The target is a BFN domain-containing protein, possibly just one domain of it.

Target sequence: MLHKVDILGLALDQDSKTPILVLKTVDTQETIPIWIGLLEATAIASALQEVHFERPMTHDLFKNFIAMMHVDVERIEVCDLKENTFYARIYFASGDNEFSIDARPSDAVAMAVRFSAPVFVDEKVIAALKPDGGARTYEVKDKSEEGKKWAEYLASLSPDDFGKYKV

Starting nanobody, numbered sequentially along the chain: QVQLVESGGGLVQPGGSLRLSCAASRSSRRIVEMGWYRQAPGKERESVASHLSGGRIDYADSVKGRFTISRDNAKNTVYLQMNSLKPEDTAVYYCTTILRGVSDESWGQGTQVTVSS

Backbone model:
Amino acid sequence: MLHKVDILGLALDQDSKTPILVLKTVDTQETIPIWIGLLEATAIASALQEVHFERPMTHDLFKNFIAMMHVDVERIEVCDLKENTFYARIYFASGDNEFSIDARPSDAVAMAVRFSAPVFVDEKVIAALKPDGGARTYEVKDKSEEGKKWAEYLASLSPDDFGKYKV
Amino acid sequence: QVQLVESGGGLVQPGGSLRLSCAASRSSRRIVEMGWYRQAPGKERESVASHLSGGRIDYADSVKGRFTISRDNAKNTVYLQMNSLKPEDTAVYYCTTILRGVSDESWGQGTQVTVSS
Repeated sequence: MLHKVDILGLALDQDSKTPILVLKTVDTQETIPIWIGLLEATAIASALQEVHFERPMTHDLFKNFIAMMHVDVERIEVCDLKENTFYARIYFASGDNEFSIDARPSDAVAMAVRFSAPVFVDEKVIAALKPDGGARTYEVKDKSEEGKKWAEYLASLSPDDFGKYKV
Repeated sequence: QVQLVESGGGLVQPGGSLRLSCAASRSSRRIVEMGWYRQAPGKERESVASHLSGGRIDYADSVKGRFTISRDNAKNTVYLQMNSLKPEDTAVYYCTTILRGVSDESWGQGTQVTVSS
């Protein structure tokens, strides 16, 4: 079962310094946090705030290409959570044809905001974030586990810069 | 705004069948989803079935195998075939739609379904 979500905004994980995309189900009012990269957070934030850059960023370039091809973004779905990795799909329409591609949730949401397309989350993603089968308190999360790996990698490359870019 | 007109509700005995239909008025905006919610007295509203663009269909676990949603895109109409009805299916059934570029769902007025002997 898919649930329509609102994009509440972006937050910062104080421990890992990793941006968090915050979604909220419209019907059940459940909060879904998704840890994302800084650059991806910037792409989402710029679209939400309608910030215009002098040169098109990658997501704006992609939007321009899609629009030039007379393609629309119908919706996006956050469809799976496996091993601390969220999976999404972007659904497109071109005339009577419909098709979809795999995407990171951050990129899918960045495109959804640019096209004013609805965002959905699959119930199994919500269940995987909740403790045990839909009830309780459970925390798993190493939601920042991928971010920790990226932060460690970046720190190994440039000591002066690694405090700025935690993923 | 899209207007939604439901029909097909009524009184039926347990084990019986009903077919709900919902016609959406014309809109310049593309329909992303048409679906059904229900609300029983004293209970929260729940999703029953949805039909998304691209042909994805979802059902609540409580109705899987008994209810079938279908959509006629040419008529902007969605149907809910309800078979093997149980007293627990008694509720007001609401048609819903999501239009591309519109943040709020549109809702019909609802149609009463009553399953009792």

Every structure and outcome here is a computed prediction, and none comes from a laboratory measurement.

In which direction does S53P move predicted binding to the target? Sharply downward. The binder's S53, in CDR2, hydrogen-bonds to E74 and R75 on a target strand, reaching R75 through its backbone as well. With proline, no reliable bound arrangement emerges. Proline has neither a hydroxyl nor a backbone NH, which probably makes it a poor partner for this polar patch. The starting sequence remains the working design.

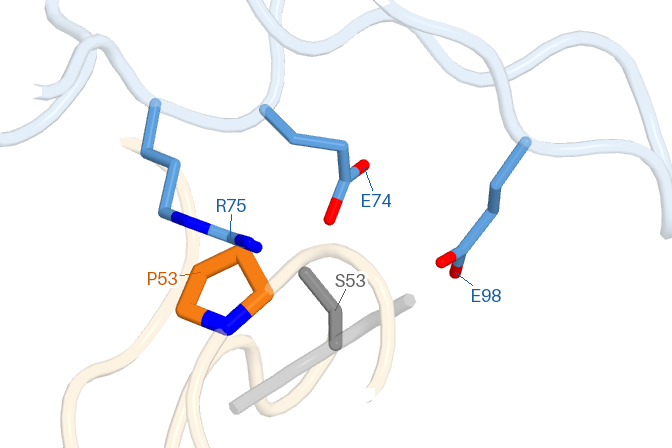
S53P laid onto the earlier pose beside target E74, R75 and E98, with the old side chain gray, the new one orange and target residues blue. Each close-up shows one of several predicted models, with close polar atoms joined by dashes; the discussion ignores those that don't recur across predictions.

Hypothetically, would V102N make the binder worse or better? Better, by prediction. V102 in CDR3 has no lasting contact, whereas N102 and its neighbor S103 both form backbone-to-backbone hydrogen bonds with S116 in a target loop. Asparagine may favor a loop shape that allows this pairing. The gain comes even though binder V32 loses its packing on target R75 and P118. V102N joins the working design.

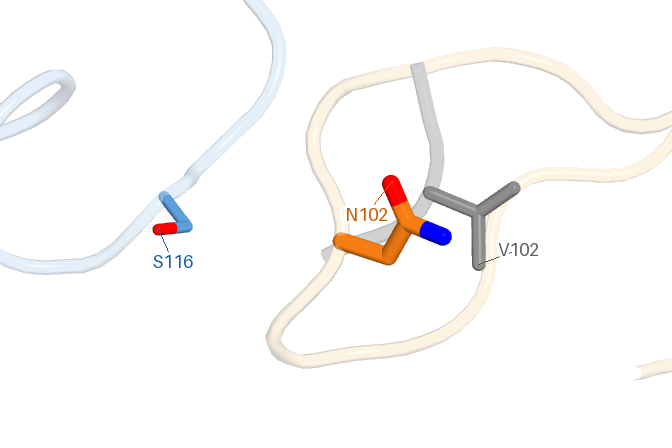
V102N with target S116.

Would one expect N102D to bind less well than the working design? No, comparable binding is expected. Aspartate gives up the backbone bond and only grazes target S116 and P118, while binder D104 gains a salt bridge to target K4. These changes may offset each other. N102 stays.

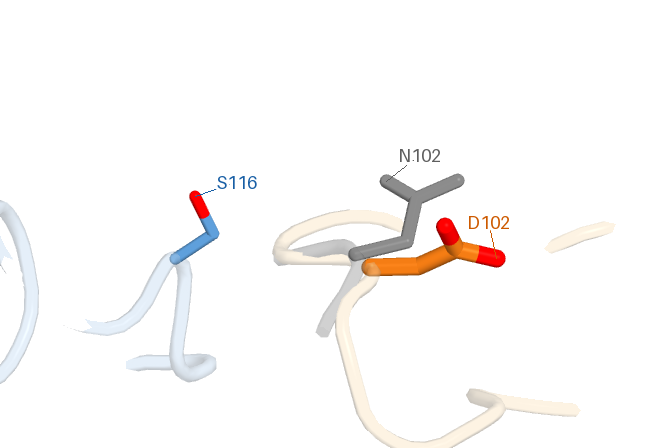
N102D with target S116.

Suppose the budget covers only variants that improve binding. Does S103D with E105D qualify? It does not; predicted binding goes down. In CDR3, S103 packs against target S116 and A117, and its backbone bonds to K4 and S116. D103 merely brushes K4, and binder N102 also loses its bond to S116. D105 turns packing against K4 into a salt bridge, which apparently cannot make up for the loosened loop. The mutations' separate effects are unknown, and neither is kept.

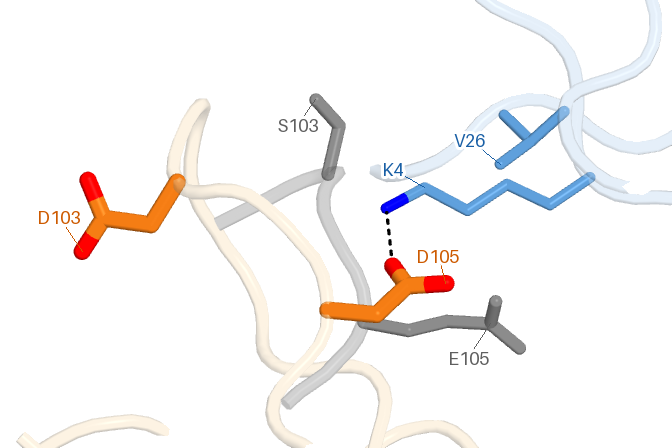
S103D and E105D near target K4 and V26, with the old binder laid onto the new pose.

How does S103G compare with the working design in predicted affinity? It falls far short. The model finds no convincing complex to replace the one in which S103 holds target K4, S116 and A117. Glycine can still make backbone hydrogen bonds, so the likely trouble is added flexibility and the loss of a side chain to rest on the target loop. Serine stays.

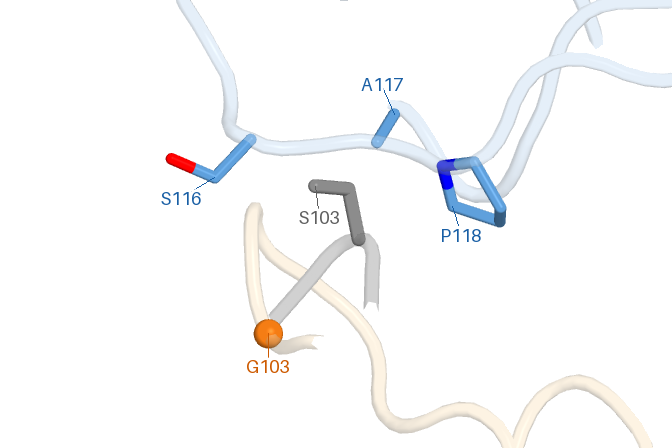
S103G laid onto the earlier pose, with target S116, A117 and P118.

Which way does predicted binding go with D58S and R100T together? Upward. In CDR2, S58 still packs on target M1 but lacks the aspartate's hydrogen bond to the L2 backbone. In CDR3, T100 replaces arginine's salt bridges to target D72 and E74 with packing against both. Binder R30, V32 and S103 gain packing on target A93, R75 and P118, respectively. A compact residue at 100 may let its neighbors settle closer, though neither mutation is tested alone. Both enter the working design.

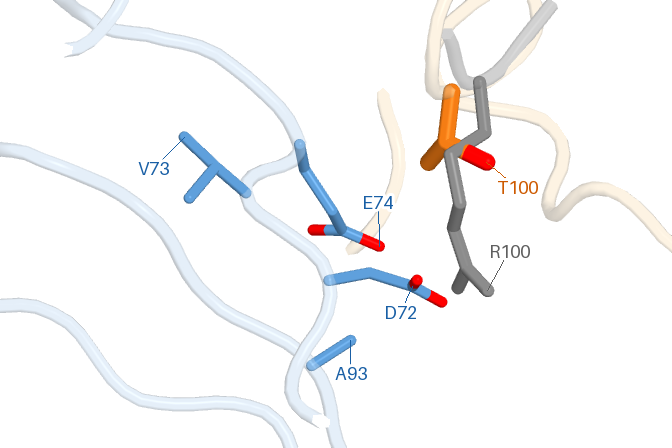
R100T with target D72, V73, E74 and A93.

Would G101L make for a worse or a better binder? Much worse, the prediction says. G101 in CDR3 lightly touches target F115 and S116, and the leucine variant has no dependable placement on the target. Glycine may be needed because space is tight, or because the loop bends in a way other residues resist. It is retained.

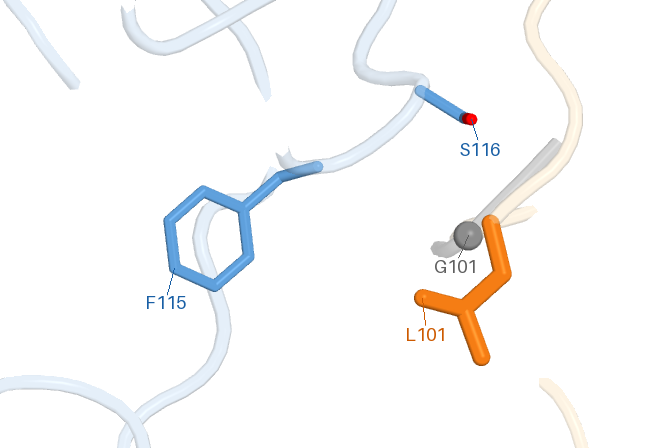
G101L with target F115 and S116.

Should one anticipate weaker binding from R30M, R56T and I98Y combined? Yes, far weaker binding is anticipated. R30 in CDR1 forms a salt bridge to target E74, bonds to the G95 backbone and packs on D72 and A93. R56 in CDR2 bridges to target E77 and D122 and lies against L2, while I98 in CDR3 packs on target K4 and P118. The variant yields no trustworthy complex. Removing positive charges from an acidic surface and enlarging a packed side chain could each hurt, so the blame cannot be assigned. All are discarded.

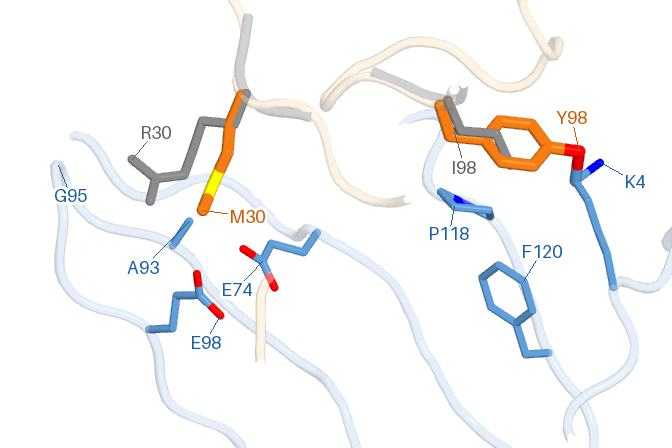
R30M and I98Y with target K4, E74, A93, G95, E98, P118 and F120.

If only improvements are worth making, does S53Y make the cut? No, predicted binding drops steeply. Where binder S53 hydrogen-bonds to target E74 and R75, tyrosine leaves the model without a credible docking. It has a hydroxyl too, but carries it at the far end of a bulky ring, so the site seems to need a short polar group. S53 stays.

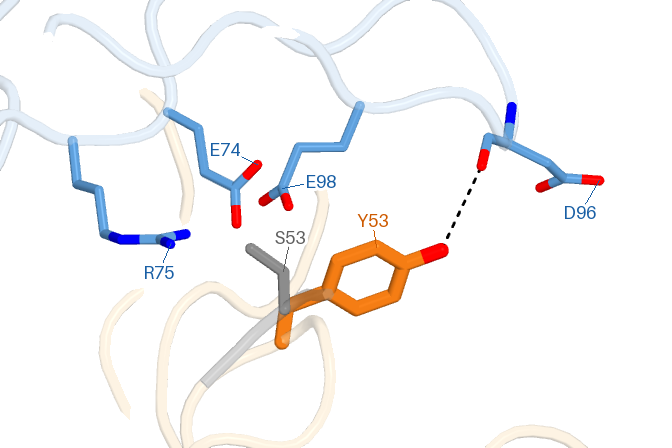
S53Y with target E74, R75, D96 and E98.

Where does T100H stand against the working design in modelled affinity? Below it. Binder T100 packs on target D72 and E74. Histidine keeps E74, reaches A117 and hydrogen-bonds to the V73 backbone. However, binder R30 loses its hold on target A93 and G95, and V32 shifts from E74 toward P118 and F120. The larger ring may displace CDR1, costing more than its own contacts return. Threonine is kept.

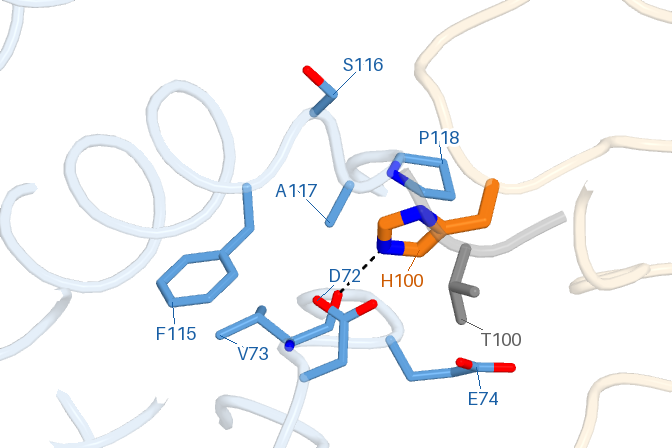
T100H with target D72, V73, E74, F115, S116, A117 and P118.

What is the direction of the predicted change for G54A, Y59F and N102Q together? Binding deteriorates. In CDR2, G54 makes a backbone hydrogen bond to target E98, which A54 scarcely touches. Binder residue 59 only skims target M1 with either ring, and Q102 preserves the backbone bond to S116. Binder R56 also ends up near the like-charged target R75. The alanine methyl may disturb the CDR2 turn, but this trial does not isolate it. The working design is unchanged.

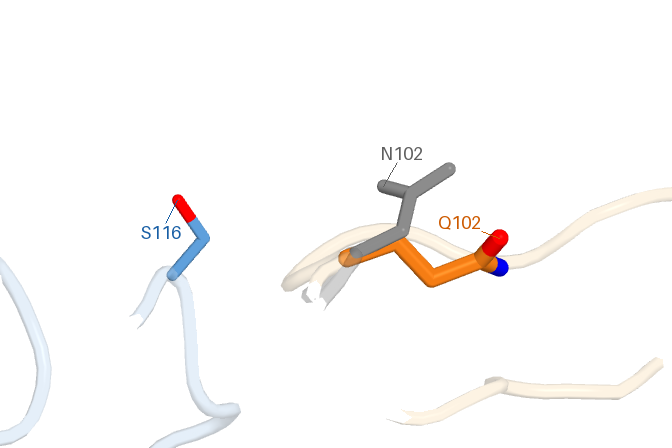
N102Q with target S116.

Would combining S53N, R56K and S103I leave the binder worse or better? Worse, as modelled. N53 keeps hydrogen bonds to target E74 and, by its backbone, to R75. K56 keeps the salt bridge to target E77 but loses D122 and L2, perhaps because lysine cannot span as much as arginine's broad tip. I103 just grazes target K4, giving up serine's backbone bonds and its packing on A117 and P118. With losses in both CDR2 and CDR3, no single cause can be named, and none of these mutations is adopted.

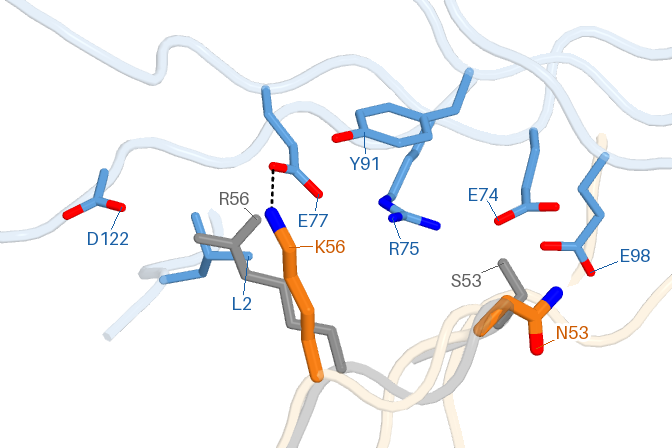
R56K and S53N with target L2, E74, R75, E77, Y91, E98 and D122.

Is N102R expected to bind less well than the working design? Yes, weaker binding is expected. Arginine retains the backbone bond to target S116 and adds no salt bridge. Elsewhere, binder G54, T100 and S103 lose contacts with target E98, D72 and A117, respectively. Since aspartate loses the S116 bond at no evident cost, that bond alone cannot explain the preferences here; a short polar side chain may simply suit the loop. N102 remains.

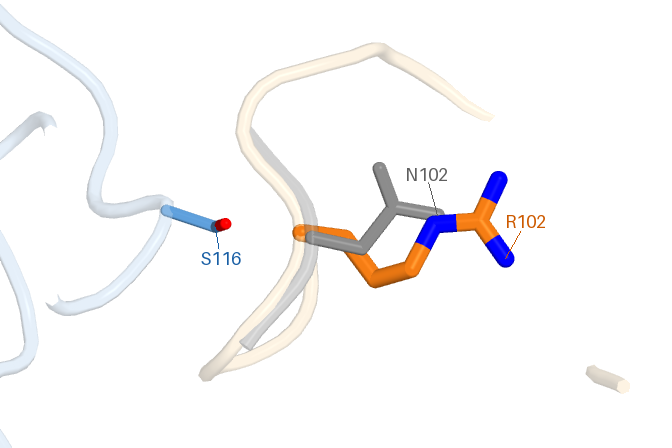
N102R with target S116.

On a budget reserved for better binders, does I98W earn a place? It does not; computed binding falls a long way. Binder I98 lies against target K4 and P118, and with tryptophan no well-defined complex is found. The large ring probably overfills the space, which would also fit the earlier result for the variant containing I98Y. Isoleucine stays.

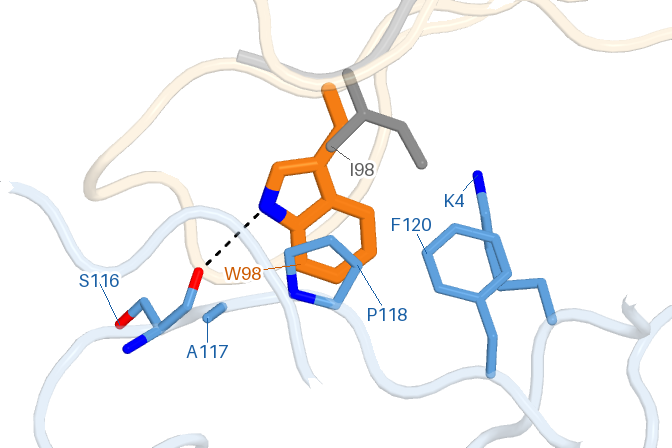
I98W with target K4, S116, A117, P118 and F120.

How does E105Y measure up in predicted affinity? It outperforms the working design. Both residues at this CDR3 position pack on target K4, and the glutamate makes no salt bridge there. A flat ring may offer a better surface for lysine's long side chain, though the contacts say little about the gain. Binder E33 picks up packing on target F120, while T100 loses D72. E105Y is carried forward.

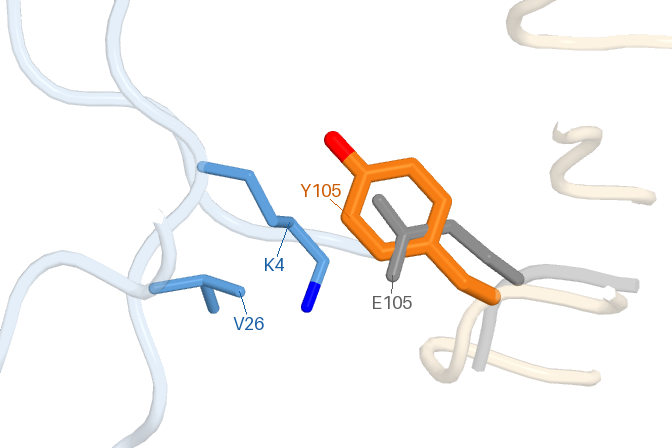
E105Y with target K4 and V26.

Does G101E send predicted binding up or down? Far down. In place of glycine's light touch on target F115 and S116, glutamate puts a negative charge near target D72. Repulsion likely contributes, but uncharged leucine also fares badly, so the shared problem is probably having a side chain here at all. G101 stays.

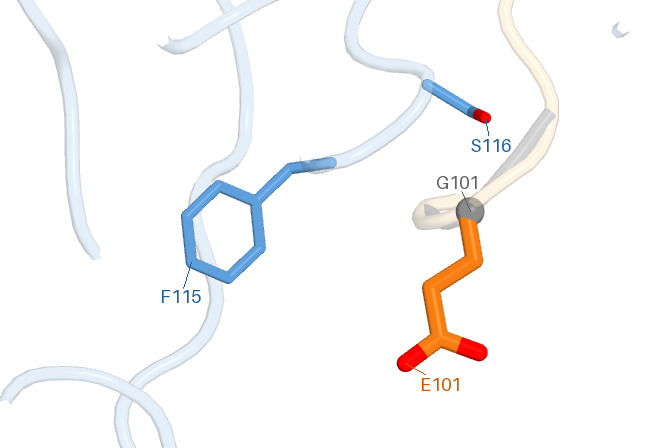
G101E with target F115 and S116.

Would L52F, S58D and S103P together make the binder worse or better? Better, according to the prediction. In CDR2, F52 keeps leucine's packing on target R75 and F120 and extends it to L2. D58 restores the starting residue, contacting target M1 and the L2 backbone just as S58 does by this stage. P103 keeps the backbone bond to target K4 and packs on S116, but loses the S116 hydrogen bond and the packing on A117 and P118. Binder S53 also loses its backbone bond to target R75. Fuller hydrophobic packing and a stiffer CDR3 are plausible benefits, although the credit cannot be divided. All are kept.

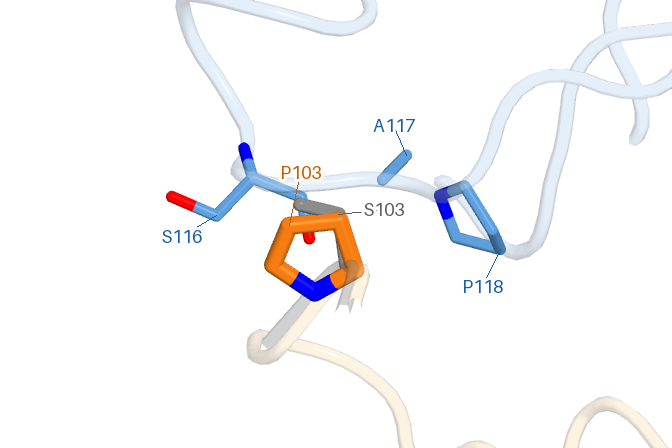
S103P with target S116, A117 and P118.

This working design is the best overall, with a confidently modelled interface and far better predicted binding than the start. It differs from the starting nanobody by L52F, R100T, V102N, S103P and E105Y.

Final sequence: QVQLVESGGGLVQPGGSLRLSCAASRSSRRIVEMGWYRQAPGKERESVASHFSGGRIDYADSVKGRFTISRDNAKNTVYLQMNSLKPEDTAVYYCTTILTGNPDYSWGQGTQVTVSS

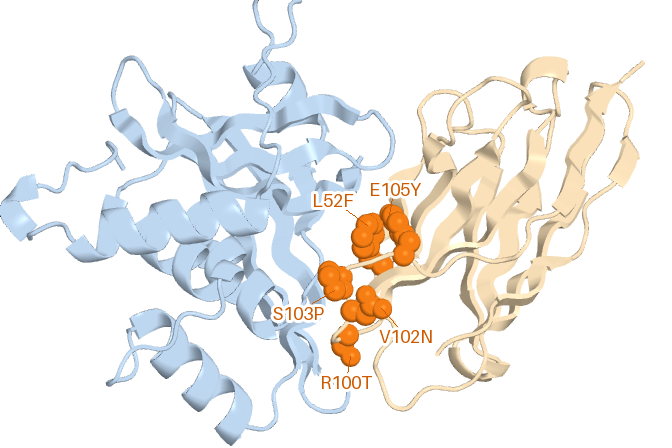
The final complex, with the target pale blue, the binder pale orange and side chains that differ from the start as orange spheres.

What, then, does this target want from a binder? On its acidic strands, the predictions favor keeping binder R30 by target D72 and binder R56 by E77 and D122, although neither arginine is changed alone. They favor a small polar residue at binder 53 facing target E74, and glycine at 54 beside E98. The best design also sets a hydrophobic ring at binder 52 against target L2, R75 and F120, with V32 on E74 and R75, and aspartate or serine at 58 can meet M1 and L2.

In CDR3, the predictions favor isoleucine at 98 against target K4 and P118, compact threonine at 100, glycine at 101, a short polar residue at 102 by target S116, serine or proline at 103, and tyrosine at 105 against K4. They disfavor proline or tyrosine at 53, large rings at 98, histidine at 100, leucine or glutamate at 101, arginine at 102 and glycine at 103. Across these models, preserving the fit of the loops appears to matter more than adding a salt bridge.